User: The target is the putative toxin-antitoxin system toxin component, PIN family, from Kroppenstedtia eburnea.

Target sequence: MSENQFRVLVDTSALISAMLFRGESRKFLETILEKHRLVLSTFIISETSRVVAKKFPDQLGFWDRQLSQMSFELVYTPEDFSQLDLPQIRDENDLPILASAVISQPDLIVTGDKDFKSPEIQEYFAIYTPGEFLRFFESEE

Starting nanobody, numbered sequentially: QVQLQESGGGLVQPGGSLRLSCAASGTIGYKSNLGWYRQAPGKERELVASILGDIMPNYAESVEGRFTISRDNVKNTLYLQMNSLKPEDTAMYYCRDSRTGSWGQGTQVTVSS

Here is the predicted structure of the unmutated complex.
Amino acid sequence: MSENQFRVLVDTSALISAMLFRGESRKFLETILEKHRLVLSTFIISETSRVVAKKFPDQLGFWDRQLSQMSFELVYTPEDFSQLDLPQIRDENDLPILASAVISQPDLIVTGDKDFKSPEIQEYFAIYTPGEFLRFFESEE
Amino acid sequence: QVQLQESGGGLVQPGGSLRLSCAASGTIGYKSNLGWYRQAPGKERELVASILGDIMPNYAESVEGRFTISRDNVKNTLYLQMNSLKPEDTAMYYCRDSRTGSWGQGTQVTVSS
Repeated sequence: MSENQFRVLVDTSALISAMLFRGESRKFLETILEKHRLVLSTFIISETSRVVAKKFPDQLGFWDRQLSQMSFELVYTPEDFSQLDLPQIRDENDLPILASAVISQPDLIVTGDKDFKSPEIQEYFAIYTPGEFLRFFESEE
Repeated sequence: QVQLQESGGGLVQPGGSLRLSCAASGTIGYKSNLGWYRQAPGKERELVASILGDIMPNYAESVEGRFTISRDNVKNTLYLQMNSLKPEDTAMYYCRDSRTGSWGQGTQVTVSS
């Protein structure tokens, strides 16, 4: 069991989708919580909470309760990451996610963002979509 | 430090098959992200396929459906099965362990009539 337990960093949009919506999006998060180790950064928590407050305000209470009930490894993302050696990424708004990954050193990143599938980023990190994660990490469901 | 050695390259006709091997000098952990890269003359090195652990592969679009990456944890060996080979697959092929940043020396694959 421990040999197959991965530390999995989940980006902001994938986390929001998994926690607020049902179906396949939720299933990948449940697999991480049950069989692996969820990694979140202070940036990811604050950014997801900000987006939920802005775009889904009637679900903010539910969001806060779900976060408080989840078990995860929390890592600190500094506000200034200019000293970090980060891979190139097209959308600079994704830089804090990359910084979170460089600091936390996860075994893989789950994201639906195609910008993370670039050659530059894949040299540093294993990148999978929620659907890809489900297909490969759920062997008997 | 793990050392990597590629083998299995050669000359093959279009439509043919080759199987590349990458032998590691030490134990490869289940959390290793191992990959095959290739570099054609005058081009930059590109990712061909990678595998996290022994169950989760990832492929470049140009090789999906034709190439299969796998590993044998008993032999500490990474494989690339290459089917339906095309002239554009001609390149030096390298294996890499992304955790250590280690590269092999490469094995040449040439697809020509």

All structures and binding changes here are computed, not measured in a lab.

What does swapping the binder's arginine 96 to aspartate do to binding?

Expert: It weakens predicted binding. In the parent, the best design so far, Arg96 in CDR3 hydrogen-bonds to the backbone of target Glu123. The mutant has no reliable placement on the target. Aspartate probably cannot replace that bond, and it brings negative charge near a glutamate.

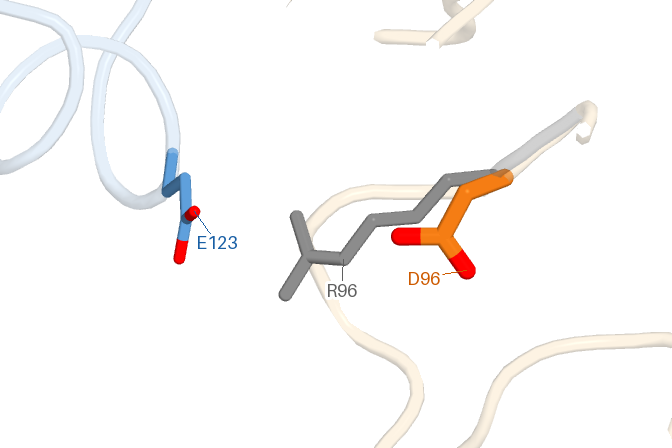
Arginine 96 to aspartate beside Glu123, with the old side chain gray, the new one orange and target residues blue. These views use one predicted model apiece and draw its polar contacts as dashes; some don't hold up in repeat predictions, and the text doesn't count them.

User: Is leucine 52 to glutamine an upgrade?

Expert: No, a large predicted downgrade. Leu52 in CDR2 nestles against the target's Phe6, Leu108 and Tyr128, whereas the mutant's position is uncertain. A polar amide likely suits this hydrophobic patch poorly.

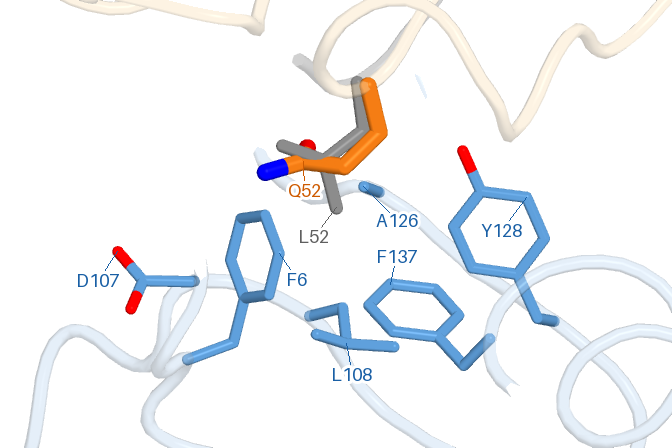
Leucine 52 to glutamine, overlaid on the parent's pose near target Phe6, Leu108 and Tyr128.

User: Does the leucine 52 to phenylalanine mutant gain or lose affinity compared with the parent?

Expert: It loses predicted affinity. Phenylalanine is hydrophobic too, yet no dependable arrangement replaces leucine's packing. The flat, larger ring may fit badly among the target's side chains.

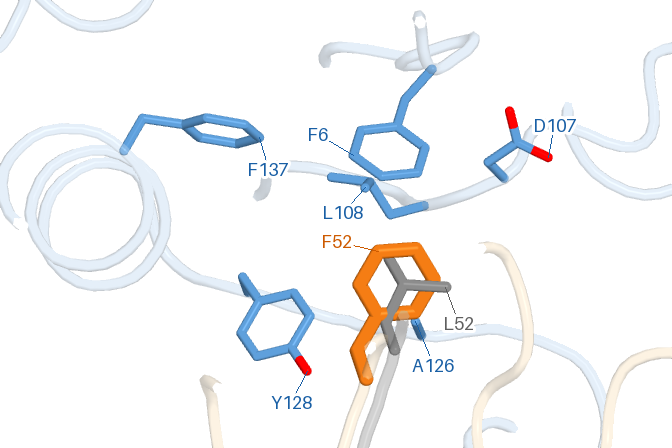
Leucine 52 to phenylalanine, with target Phe6, Leu108 and Tyr128.

User: Does isoleucine 55 to valine make this a weaker binder?

Expert: Not weaker, just about equivalent in the prediction. Either side chain at this CDR2 position only grazes target Phe136, so trimming it presumably costs little. Binder Leu52 loses its contact with target Tyr128, but the parent stays.

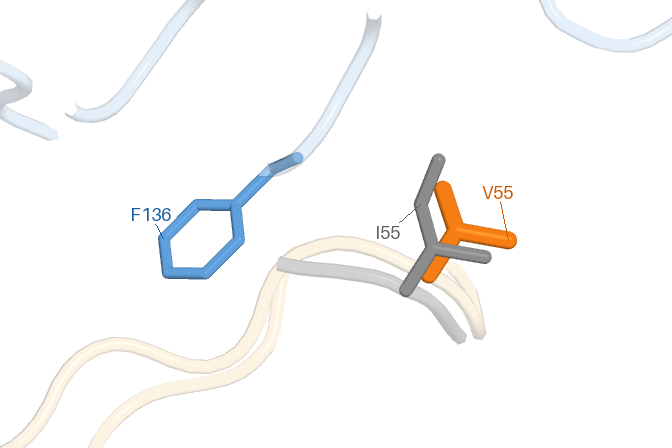
Isoleucine 55 to valine, beside target Phe136.

User: Does leucine 52 to lysine disrupt association with the target?

Expert: Yes, predicted association is badly disrupted, and the mutant finds no convincing pose. Taking leucine's place against target Phe6, Leu108 and Tyr128 would probably mean burying a charge, which is costly.

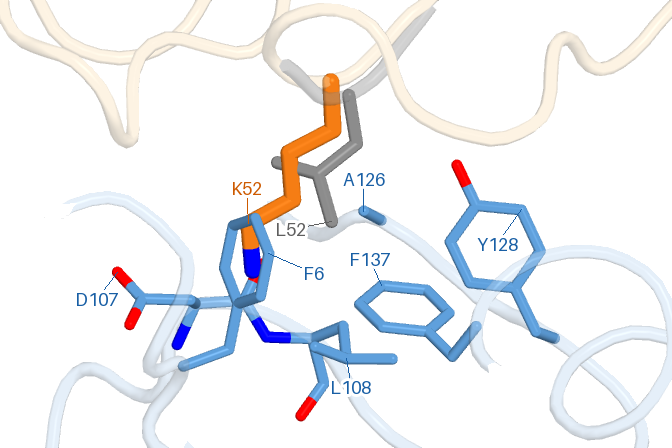
Leucine 52 to lysine, overlaid on the parent's pose near target Phe6, Leu108 and Tyr128.

User: What's the binding outcome of leucine 52 to tyrosine?

Expert: A large predicted reduction. Leucine's hydrophobic contacts give way to an uncertain pose. Tyrosine fares worse than phenylalanine, perhaps because it adds a hard-to-bury hydroxyl to an already awkward ring.

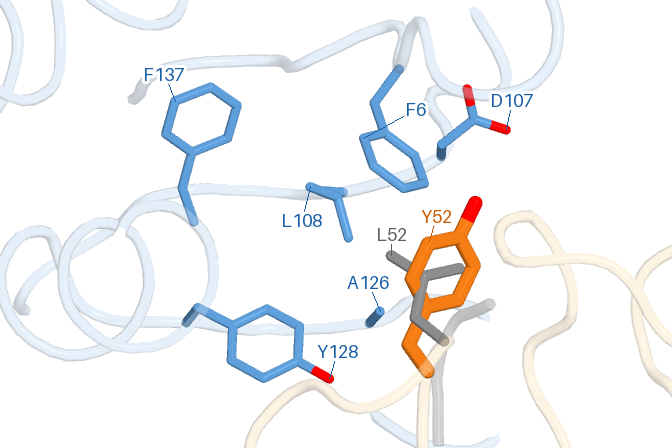
Leucine 52 to tyrosine, with target Phe6, Leu108 and Tyr128.

User: What does leucine 52 to isoleucine do to binding?

Expert: It weakens modelled binding, again without a trustworthy pose. Isoleucine matches leucine in size and greasiness but branches closer to the backbone, which suggests that the patch around target Leu108 is selective for shape as well.

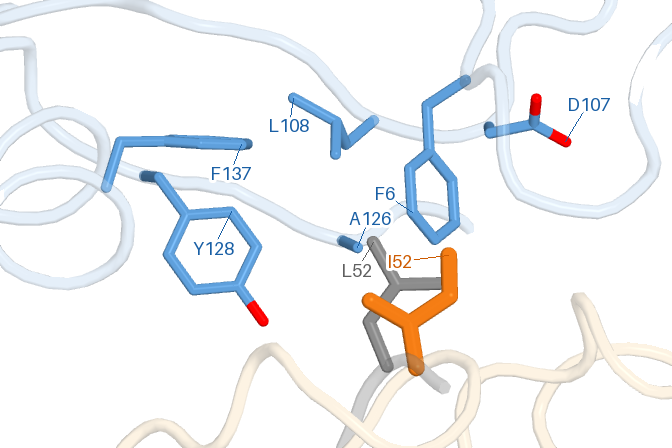
Leucine 52 to isoleucine, with target Phe6, Leu108 and Tyr128.

User: Is asparagine 58 to glutamine an upgrade?

Expert: Yes, a predicted upgrade. Asn58 in CDR2 hydrogen-bonds to target Gln122. Gln58 instead bonds to the target's Lys117 and Ile127 backbone, and rests against Tyr128. The extra methylene seems to bring better partners within the amide's reach. This mutant becomes the parent.

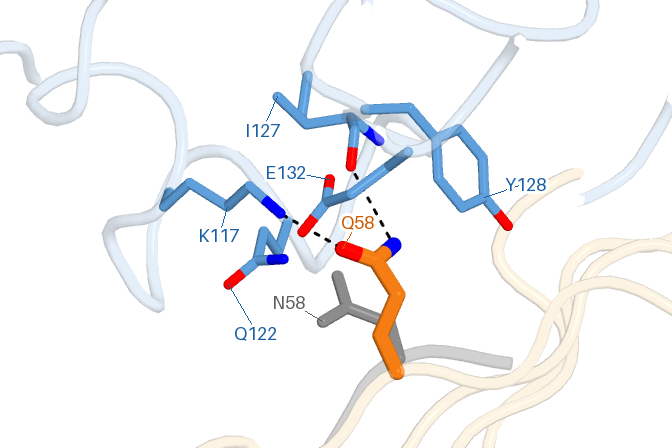
Asparagine 58 to glutamine, with target Lys117, Gln122, Ile127 and Tyr128.

User: Does glycine 53 to aspartate gain or lose affinity?

Expert: Neither; predicted affinity is roughly conserved. Gly53 in CDR2 has no consistent contact, while Asp53 hydrogen-bonds to target Ser2 and Asn4 and leans on Ser2. Binder Lys31 and Leu52 pick up target Asn4 and Ala126, respectively, but binder Tyr30 and Trp103 lose target Phe6 and Glu123. The gains and losses may cancel, and the swap is not kept.

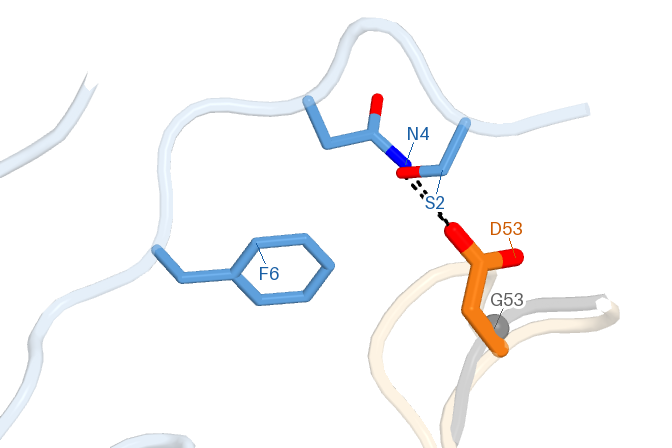
Glycine 53 to aspartate, with target Ser2, Asn4 and Phe6.

User: Does isoleucine 55 to phenylalanine make the binder weaker?

Expert: Not weaker; predicted to be stronger, in fact. In the current parent, Ile55 touches target Phe137. Phe55 spreads across the target's Phe6, Phe136, Phe137 and Glu140. A broad ring plausibly covers this aromatic surface better, although binder Met56 loses target Phe6 and binder Trp103 loses target Glu123. The new parent carries Phe55 and Gln58.

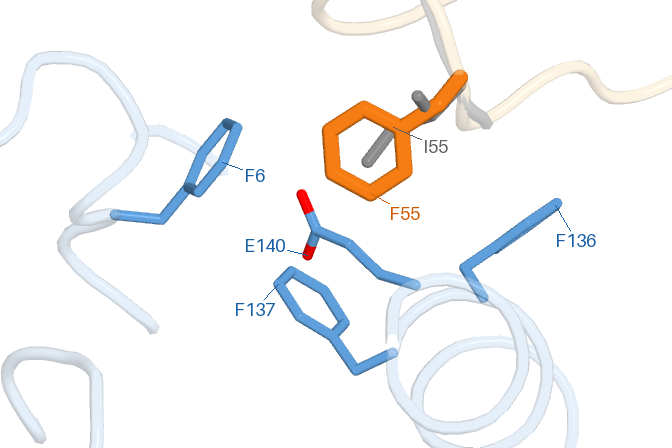
Isoleucine 55 to phenylalanine, with target Phe6, Phe136, Phe137 and Glu140.

User: Does asparagine 33 to leucine disrupt association?

Expert: No, predicted association is essentially unaffected. Asn33 in CDR1 lies against target Ala126, and Leu33 adds Phe125. Binder Met56 regains target Phe6, and binder Ser98 trades packing on target Tyr124 for a hydrogen bond to the Glu123 backbone. However, binder Gln58 loses its bond to target Lys117, possibly offsetting the extra packing. The parent keeps Asn33.

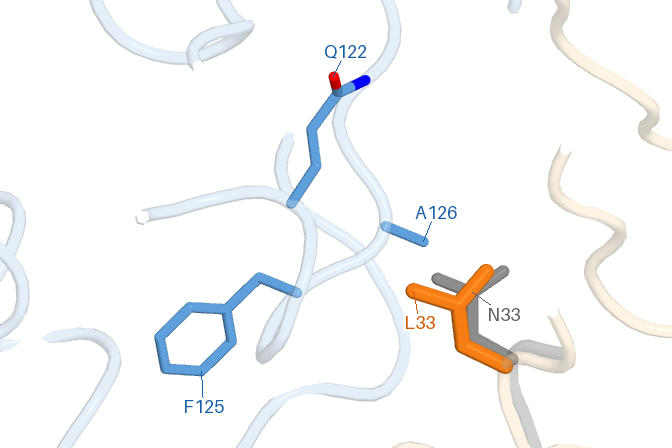
Asparagine 33 to leucine, with target Gln122, Phe125 and Ala126.

User: What's the binding outcome of serine 98 to tyrosine?

Expert: A large reduction in predicted binding. Ser98 in CDR3 sits against Tyr124 on a target helix, while the mutant cannot be placed with confidence. There may be too little room for a ring here.

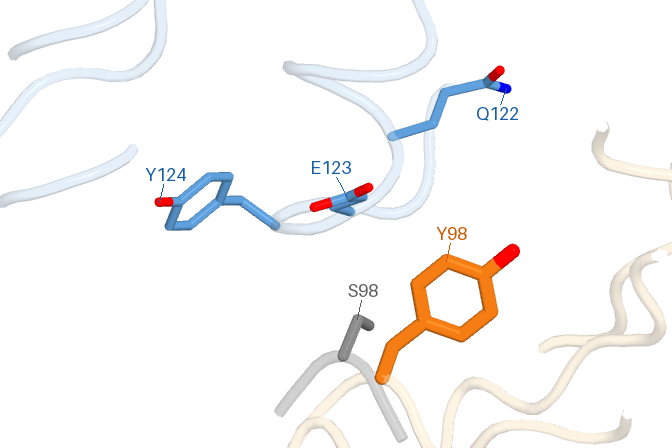
Serine 98 to tyrosine, with target Gln122, Glu123 and Tyr124.

User: What does glycine 53 to aspartate do to binding on the current parent?

Expert: It strengthens predicted binding. Where glycine has no lasting contact, Asp53 again hydrogen-bonds to target Ser2 and Asn4, and now lies against Phe6. Binder Tyr30 gains a bond to the target's Gln5 backbone, while binder Phe55 and Met56 gain target Ser2 and Phe6, respectively. Binder Lys31 lets go of target Gln5 and Phe6.

The earlier, neutral attempt differed only in having Ile55, so Phe55 may help Asp53 settle the target's N-terminal loop. Asp53 joins the parent.

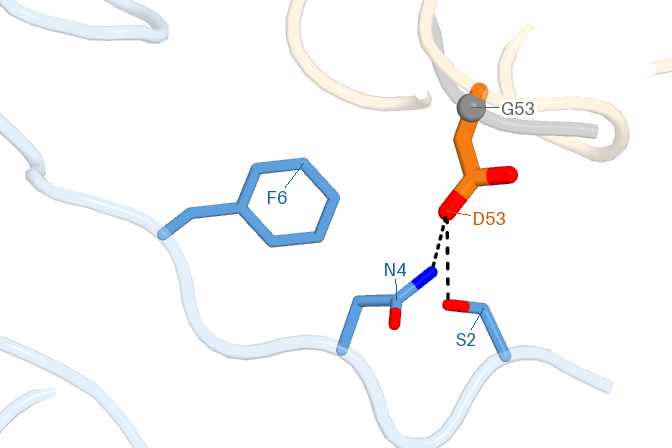
Glycine 53 to aspartate, with target Ser2, Asn4 and Phe6.

User: Is leucine 52 to serine an upgrade?

Expert: No, a steep predicted downgrade, with no well-defined pose. Small, polar serine probably leaves a gap where leucine meets target Phe6, Leu108 and Tyr128.

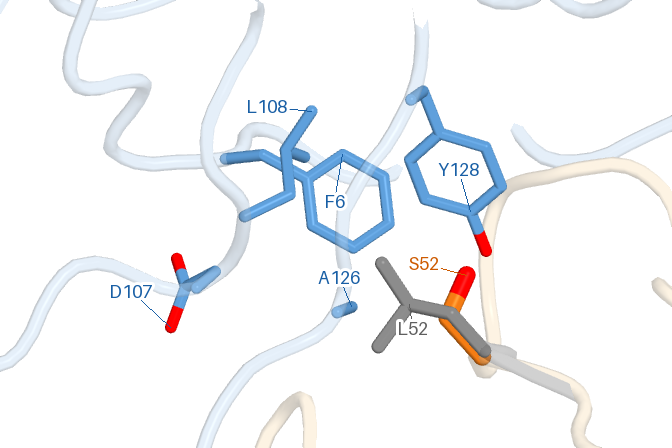
Leucine 52 to serine, overlaid on the parent's pose near target Phe6, Leu108 and Tyr128.

User: Does the serine 98 to phenylalanine mutant gain or lose affinity?

Expert: It loses predicted affinity. Phe98 lies against target Glu123 rather than serine's partner, Tyr124. Binder Tyr30 loses target Gln5 and Phe6, and binder Asn33 loses target Ala126. Binder Lys31 takes up Gln5 and Phe6, and binder Phe55 also reaches Phe6, apparently without compensating. As with tyrosine, bulk may be the problem, here nudging the interface out of place. Ser98 stays.

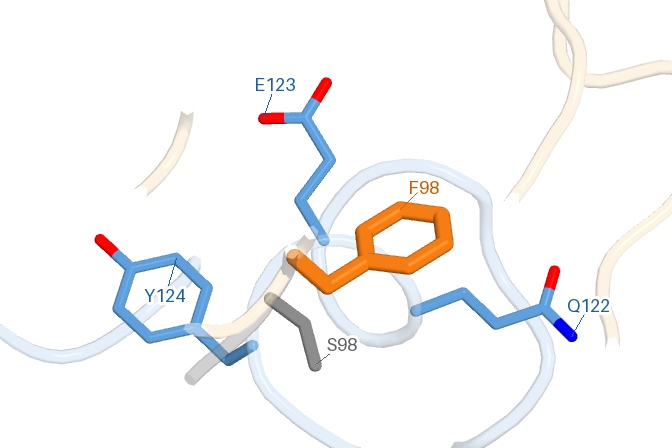
Serine 98 to phenylalanine, with target Gln122, Glu123 and Tyr124.

User: Which design is best overall?

Expert: The one combining asparagine 58 to glutamine, isoleucine 55 to phenylalanine and glycine 53 to aspartate, all in CDR2. It is predicted to bind far better than the starting nanobody, with a confidently modelled interface.

Final sequence: QVQLQESGGGLVQPGGSLRLSCAASGTIGYKSNLGWYRQAPGKERELVASILDDFMPQYAESVEGRFTISRDNVKNTLYLQMNSLKPEDTAMYYCRDSRTGSWGQGTQVTVSS

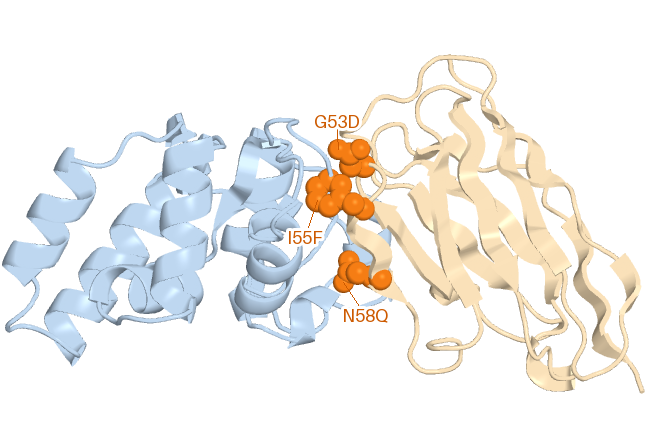
The final complex, with the target pale blue, the binder pale orange and the swapped side chains at 53, 55 and 58 as orange spheres.

User: What does this target want from a binder?

Expert: The predictions favor a hydrophobic CDR2 center. Binder position 52 wants leucine against target Phe6, Leu108 and Tyr128, and position 55 does best with phenylalanine against target Phe136 and Phe137. Binder Met56 and Pro57 share that aromatic surface, though neither is varied here.

Around this center, the predictions favor polar side chains with the right reach: glutamine at 58 for the target's Lys117 and Ile127 backbone, arginine at 96 for its Glu123 backbone, and, once Phe55 is present, aspartate at 53 for its Ser2 and Asn4. Binder Tyr30 and Lys31, also untested, hold the target's N-terminal stretch and form a salt bridge with its Asp107, respectively.

They argue against polar, charged, aromatic or beta-branched replacements for Leu52, aspartate at 96, and large rings at 98, where small serine does better.